A leucine on a loop near the C-terminus of the target, just beyond a proline and a histidine, lies in the middle of the site considered here. The target is a blue (type 1) copper domain-containing protein from Chloroflexota, possibly a single domain of it, and the binder is a helical minibinder of 87 residues. All structures and outcomes below are computed, and none has been checked by experiment.

Target sequence: MLSGVPWLTGCGGAAEPIVEMGDGVQFDPLTLTVKVGATVTWQNTSTGMVHTATGDPAAVVDPANVRLPAGAAPWDSGPIRGGGSWSYRFDLPGEYRYCCVPHELAGMVATIVVEP

Starting binder: QEITIDEFLDLMEEYMSRQKNPKLRKYGRELIDIVRENPRKREKFEEFVEKIARRDGGRLTRDLAEKIIRKKIGKKFKFLERLAPEQ

The two are predicted to dock like this:
């Protein structure tokens, strides 16, 4: 854990990490750090938008918006409607840059850091 | 002759509105509205357009804008067609 930043440790243990996707057209948090083997859940909290969590280089207009560690397979939630969720387990350490496909050009990109 | 980001958005809106697939028209209008209505999202959109213009030879002319829209944004539409309609 980072010294002096107890963002999740004050909640009494290892909670399943969550990324929210709302009407603000943004992943929250923009950078989430987890340990290898963790399952991350994306929750669409918007009232009527479709969001995705997509780590697939073929899905982006700007190649900088998706980056996978060497050996990682592409991944894609597909459409997540408002009130829906999707989960993914990260078994390979590294830095994962990913996007929301419909909202890439509005800057809806984020990072998962998977620590060994 | 350089065009503004507002002129680029107008060209993009025209292009997206002409797509035969209603999913693409819907996602296109949503994106355009977001960029026009939200200064932070507009800034991100501008950064993208400027980045692509620099890579393709510099200034954002009308010809370059139409090329970006047709080639880069149009390519994304094939991926977007896989998304289910909103319920």
């Amino acid at each position: 854990m980072l010294s002096g930043v107890p963002w999740l440790t004050g909640c009494g243990g290892a909670a399943e990490p969550i990324v929210e996707m709302g009407d603000g057209v943004q992943f929250d948090p923009l950078t989430l750090t987890v340990k290898v083997g963790a399952t991350v859940t994306w929750q669409n909290t918007s009232t009527g938008m479709v969001h995705t969590a997509t780590g697939d280089p073929a899905a982006v207009v700007d190649p900088a918006n998706v980056r996978l560690p060497a050996g990682a397979a592409p991944w894609d939630s597909g459409p997540i409607r408002g009130g829906g969720s999707w989960s993914y387990r990260f078994d390979l350490p590294g830095e994962y840059r990913y996007c929301c496909v419909p909202h890439e050009l509005a800057g809806m990109v984020a990072t998962i850091v998977v620590e060994p | 002759q350089e065009i503004t980001i507002d002129e680029f958005l107008d060209l993009m809106e025209e292009y997206m509105s002409r797509q035969k697939n209603p999913k693409l028209r819907k996602y296109g209008r949503e994106l355009i509205d977001i960029v026009r209505e939200n200064p932070r999202k507009r800034e991100k959109f501008e950064e993208f357009v400027e980045k692509i213009a620099r890579r393709d030879g510099g200034r954002l002319t009308r010809d370059l804008a139409e090329k970006i829209i047709r080639k880069k944004i149009g390519k994304k539409f094939k991926f977007l067609e896989r998304l289910a309609p909103e319920q």

That leucine, L105, is surrounded at the start by the binder's L31, F45, F48 and I73. Each variant makes one replacement in the binder and is compared with the baseline, the best design up to that point.

The first variant changes E to R at position 30, in the binder's second helix, where the glutamate hydrogen-bonds to the target's H103. The result is a large predicted loss. The arginine lies against the target's M49, the pose shifts, and the binder's Y27 takes over the bond to H103. A hydrogen-bond donor is probably a poor substitute for a carboxylate here.

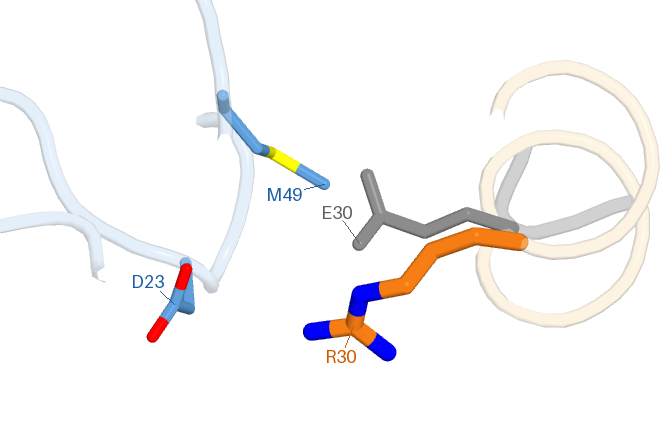
E to R at position 30 near the target's D23 and M49, with the old side chain gray, the new one orange and target residues blue. Each close-up shows one of several predicted models, with close polar atoms joined by dashes; the text follows the consensus of the predictions, so the two can differ.

In the binder's C-terminal loop, L83 only grazes the target's P79. Changing L to Q at position 83 leaves computed binding about level. The glutamine rests on P79 and the binder's F77 reaches the target's P102, but the amide finds no hydrogen-bond partner, and the replacement is not kept.

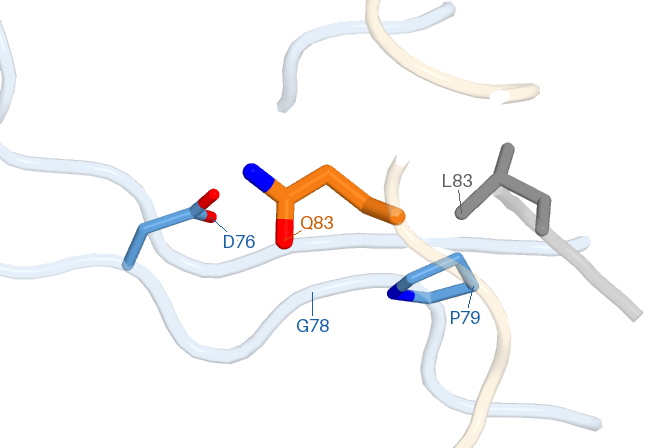
L to Q at position 83, with the target's D76, G78 and P79.

F79, in the binder's fourth helix, lies against the target's A59 and V101. With F to M at position 79, predicted affinity hardly moves. Methionine keeps the A59 contact and gives up V101, suggesting that the aromatic ring contributes little.

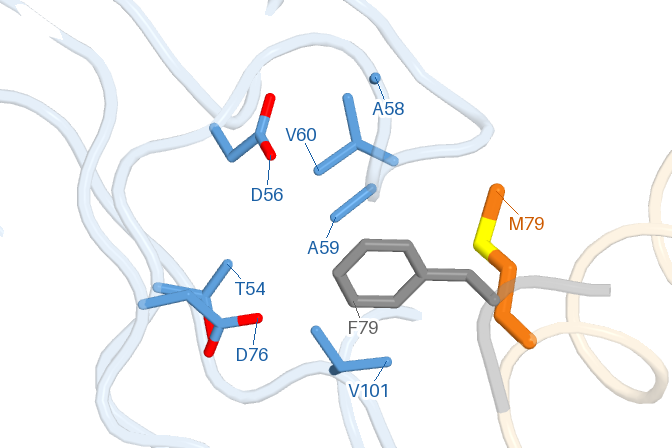
F to M at position 79, with nearby target residues including A58, A59 and V101.

The same phenylalanine, on A59 and V101, is next changed from F to R at position 79. This variant is predicted to bind better and becomes the baseline. The arginine lies along the target's A58 and A59, and its charge may suit the nearby target aspartates D56 and D76. Elsewhere, the binder's K26 and F45 gain hydrogen bonds to the backbones of the target's G48 and L105, respectively, so the benefit may not be purely local.

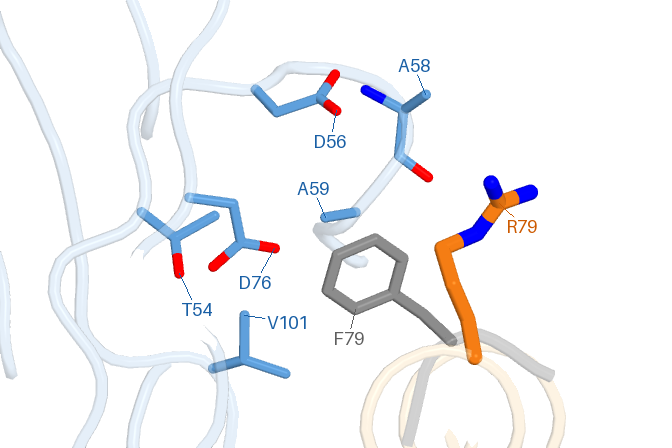
R in place of F at position 79, among the target's D56, A58, A59 and D76.

K72, also in the fourth helix, touches the target's V61. The calculation is indifferent to K to R at position 72. Arginine keeps that contact and adds a hydrogen bond to the V61 backbone, but the binder's K23 comes near the like-charged R81 of the target, which may offset it.

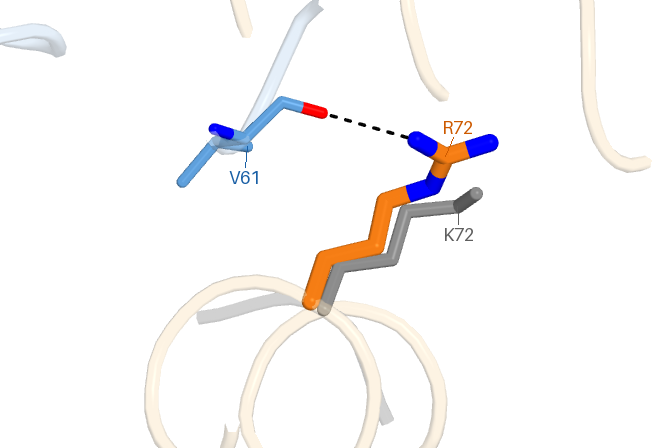
K to R at position 72, beside the target's V61.

Another variant changes L to T at position 31, where the second-helix leucine sits against the target's L105. Computed binding goes down sharply. Threonine still touches L105 and hydrogen-bonds to the target's P102 backbone, but the binder's F45 loses its backbone bond to L105. A small, polar, beta-branched side chain seems ill suited to this hydrophobic spot.

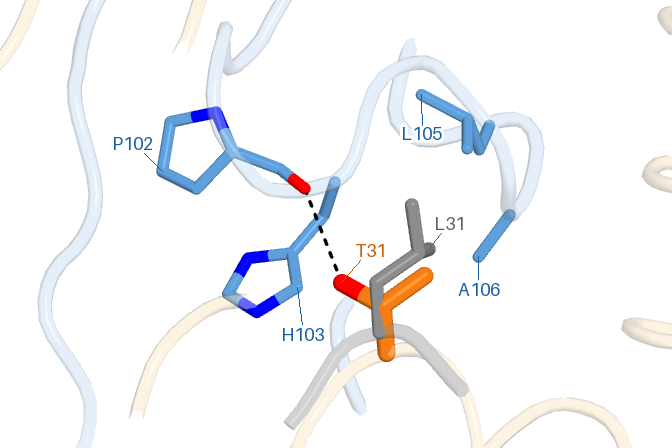
L to T at position 31, with the target's P102, H103, L105 and A106.

The binder's L80, in the fourth helix, covers the target's P79, V101 and P102. On changing L to G at position 80, predicted affinity falls steeply. Glycine makes no lasting contact, and even the distant K26 and Y27 of the binder let go of the target. The likely causes are an uncovered hydrophobic patch and a less stable helix.

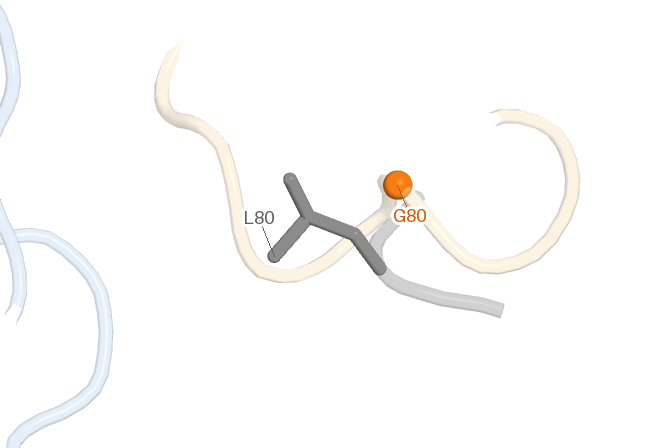
L to G at position 80, with no target residue near enough to be drawn.

A84, in the binder's terminal loop, rests on the target's P79. A to I at position 84 is disfavored by the calculation. The isoleucine holds no steady contact, and the binder's L83 settles on P79 instead. The bulkier side chain may not fit where alanine does, forcing the loop to rearrange.

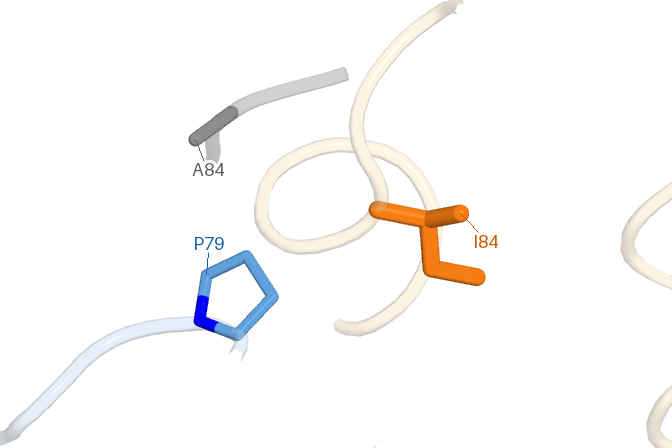
A to I at position 84, near the target's P79.

Returning to the leucine against the target's L105, the next replacement is L to F at position 31. It brings neither a predicted gain nor a loss. The ring keeps L105 and reaches the target's A106, while the binder's K26 loses its hydrogen bond. There appears to be room for a larger hydrophobic group, but no reward for it.

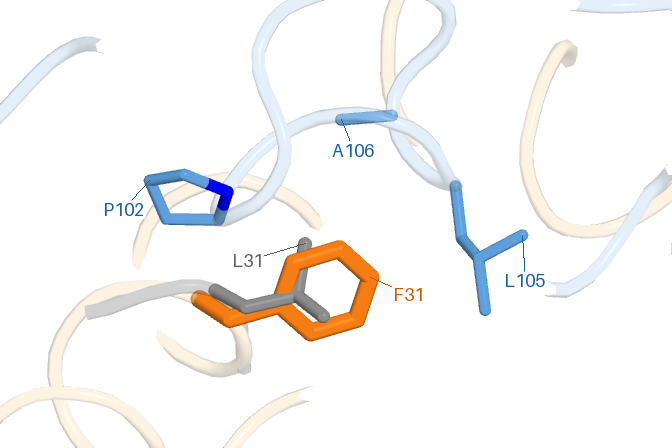
F in place of L at position 31, with the target's P102, L105 and A106.

F45, in the binder's third helix, meets the target's L105 through both its ring and a backbone hydrogen bond. With F to R at position 45, the binder is predicted to bind far worse. The model cannot place it with confidence, so no new contacts can be read. Putting a charge into the hydrophobic cluster around L105 plausibly disrupts the interface, the binder's own core, or both.

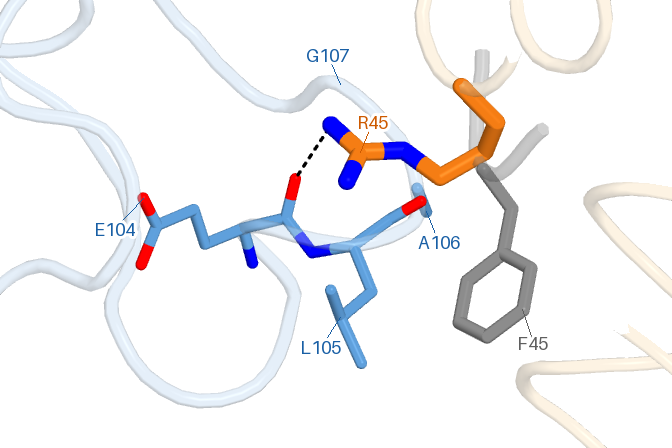
F to R at position 45, with the target's E104, L105, A106 and G107.

In the current baseline, the binder's E30 touches the target's M49 as well as bonding to H103. Changing E to T at position 30 gives a heavy predicted loss. Threonine scarcely reaches M49 and seems too short for H103. As with arginine, the binder's Y27 picks up the histidine, apparently without compensating.

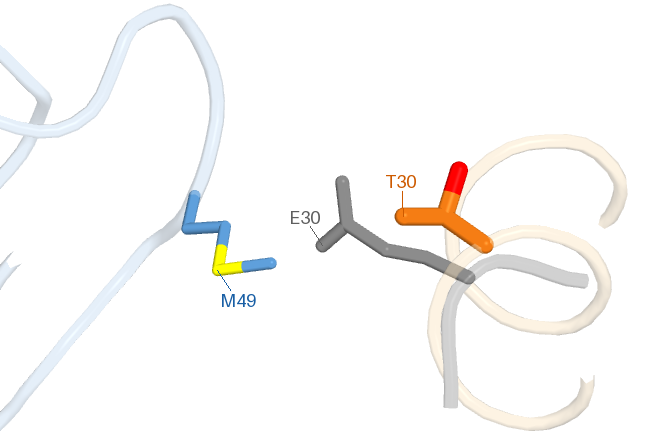
E to T at position 30, near the target's M49.

The leucine on the target's L105 is then exchanged for its isomer, L to I at position 31. Computed binding goes down. Isoleucine touches the target's H103, L105 and A106, yet the backbone bond from the binder's F45 disappears, as it does with threonine. Since phenylalanine is tolerated, branching close to the backbone is the likely common fault.

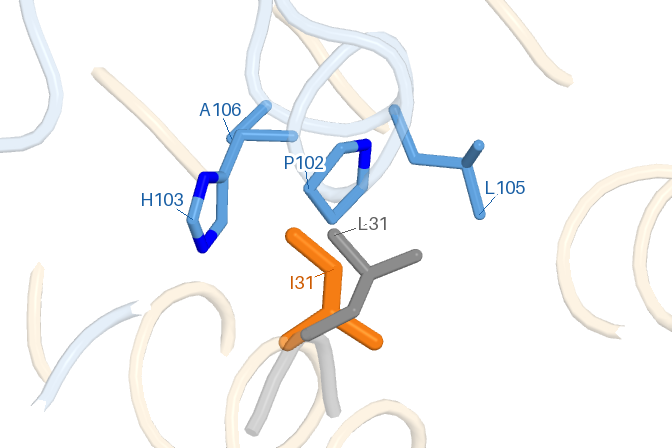
L to I at position 31, with the target's P102, H103, L105 and A106.

K44, in the binder's third helix, lies on the target's A106 and G107. K to W at position 44 is strongly disfavored by the calculation. The indole spreads over the target's E104, L105 and G107, but the F45 backbone bond is lost and the binder's F77 and L80 each lose a proline contact. The rigid ring may wedge the partners out of their close fit.

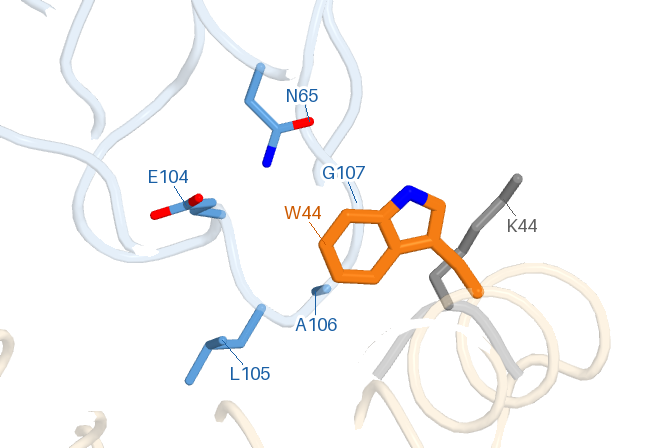
K to W at position 44, with the target's N65 and E104 to G107.

With arginine at binder position 79, the binder's L83 now rests against the target's D76. Here L to Q at position 83 is tried again. Predicted affinity rises, and this variant, carrying both replacements, becomes the baseline. The glutamine hydrogen-bonds to D76, giving the carboxylate a polar partner in place of a hydrocarbon. The same replacement makes no difference in the starting design, so its value probably depends on how the loop sits once R79 is present.

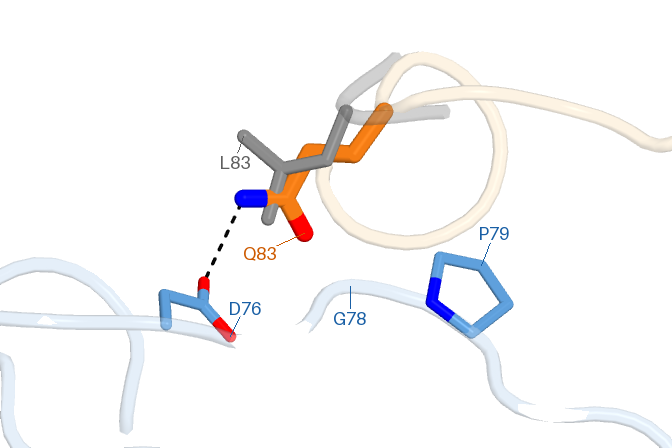
Q in place of L at position 83, with the target's D76, G78 and P79.

The glutamate that contacts the target's M49 and H103 is next changed from E to P at position 30. The variant is predicted to bind worse. Proline only brushes H103 and may distort the helix, and the binder's K26 loses its bond to the target's G48. Like arginine and threonine, it fails to reproduce the glutamate's hydrogen bond, the simplest explanation for their shared direction.

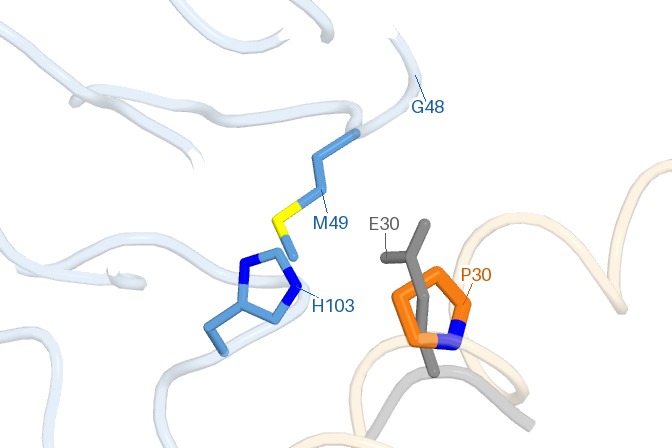
E to P at position 30, with the target's G48, M49 and H103.

E86, near the binder's C-terminus, has no stable contact with the target. After E to R at position 86, computed binding is essentially unchanged. The new residue lies against the target's S77, P79, I80 and W86 and hydrogen-bonds to the backbone there. These contacts do not explain the flat result, although ordering a flexible tail may carry a cost.

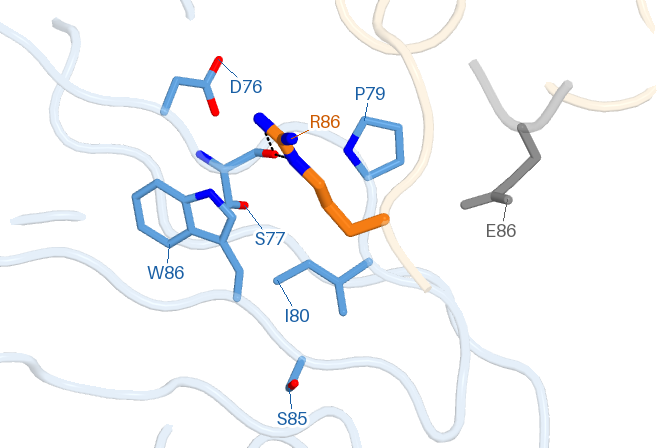
E to R at position 86, with target residues including S77, P79, I80 and W86.

The binder's R55, in the third helix, forms a salt bridge with the target's D62. Reversing the charge, R to E at position 55, has no clear effect on predicted affinity. The glutamate makes no steady contact, and the binder's I52 also leaves D62. The bridge may be dispensable because the binder's K51 pairs with the same aspartate.

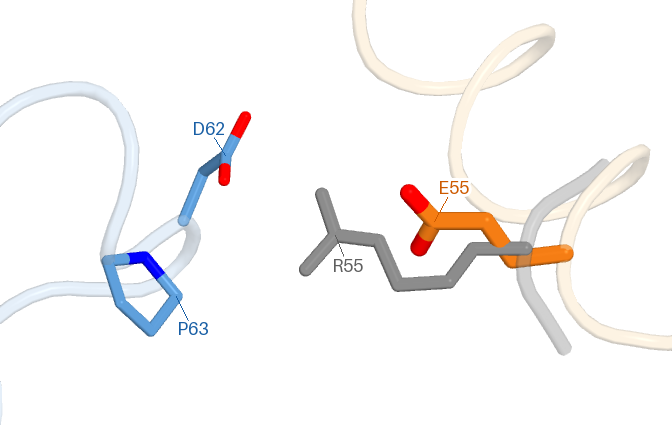
R to E at position 55, near the target's D62 and P63.

L to I at position 80 alters the leucine covering the target's P79, V101 and P102. The variant is predicted to bind about as well as the baseline. Isoleucine covers the same residues, though the binder's R79 loses a salt bridge to the target's D76. Set against the glycine result, this suggests that hydrophobic bulk matters more here than exact shape.

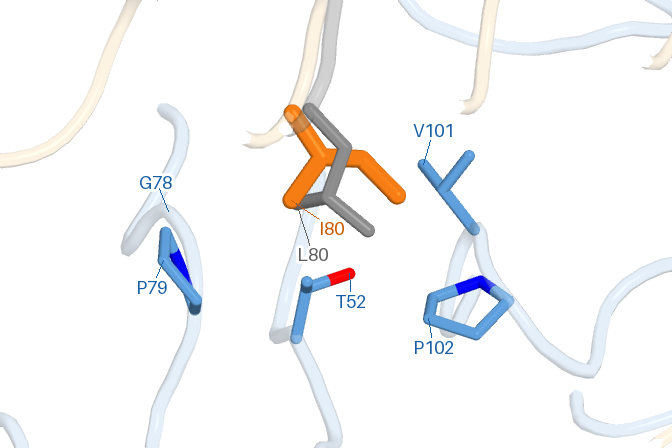
L to I at position 80, with the target's T52, G78, P79, V101 and P102.

The best design overall carries F to R at position 79 and L to Q at position 83. It is predicted to bind better than the start, with a confidently modelled interface in which R79 forms salt bridges with the target's D56 and D76, and Q83 hydrogen-bonds to D76.

Final binder: QEITIDEFLDLMEEYMSRQKNPKLRKYGRELIDIVRENPRKREKFEEFVEKIARRDGGRLTRDLAEKIIRKKIGKKFKRLERQAPEQ

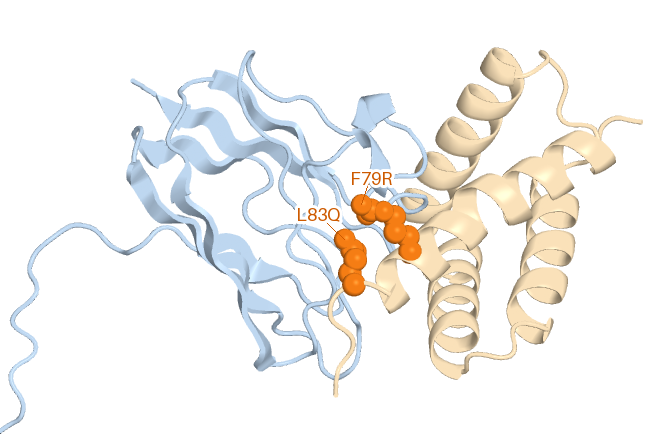
The whole final complex, with the target pale blue, the binder pale orange and the side chains that differ from the start as orange spheres.

Against this target, the predictions favor a hydrophobic center with well-matched polar partners around it. The target's L105 is best served by phenylalanine at binder position 45, with its backbone hydrogen bond intact, and leucine or phenylalanine at 31, alongside the untested F48 and I73. The target's P79, V101 and P102 call for leucine or isoleucine at binder position 80. Glutamate is preferred at 30, facing the target's H103, while the acidic patch of D56 and D76 suits arginine at 79 together with glutamine at 83.

The calculation disfavors a positive charge at binder position 45, beta-branching at 31, glycine at 80, bulky replacements at 44 and 84, and every tested substitute for E30. Positions 55, 72 and 86 tolerate the replacements tried, and added contacts at the last two bring no predicted gain.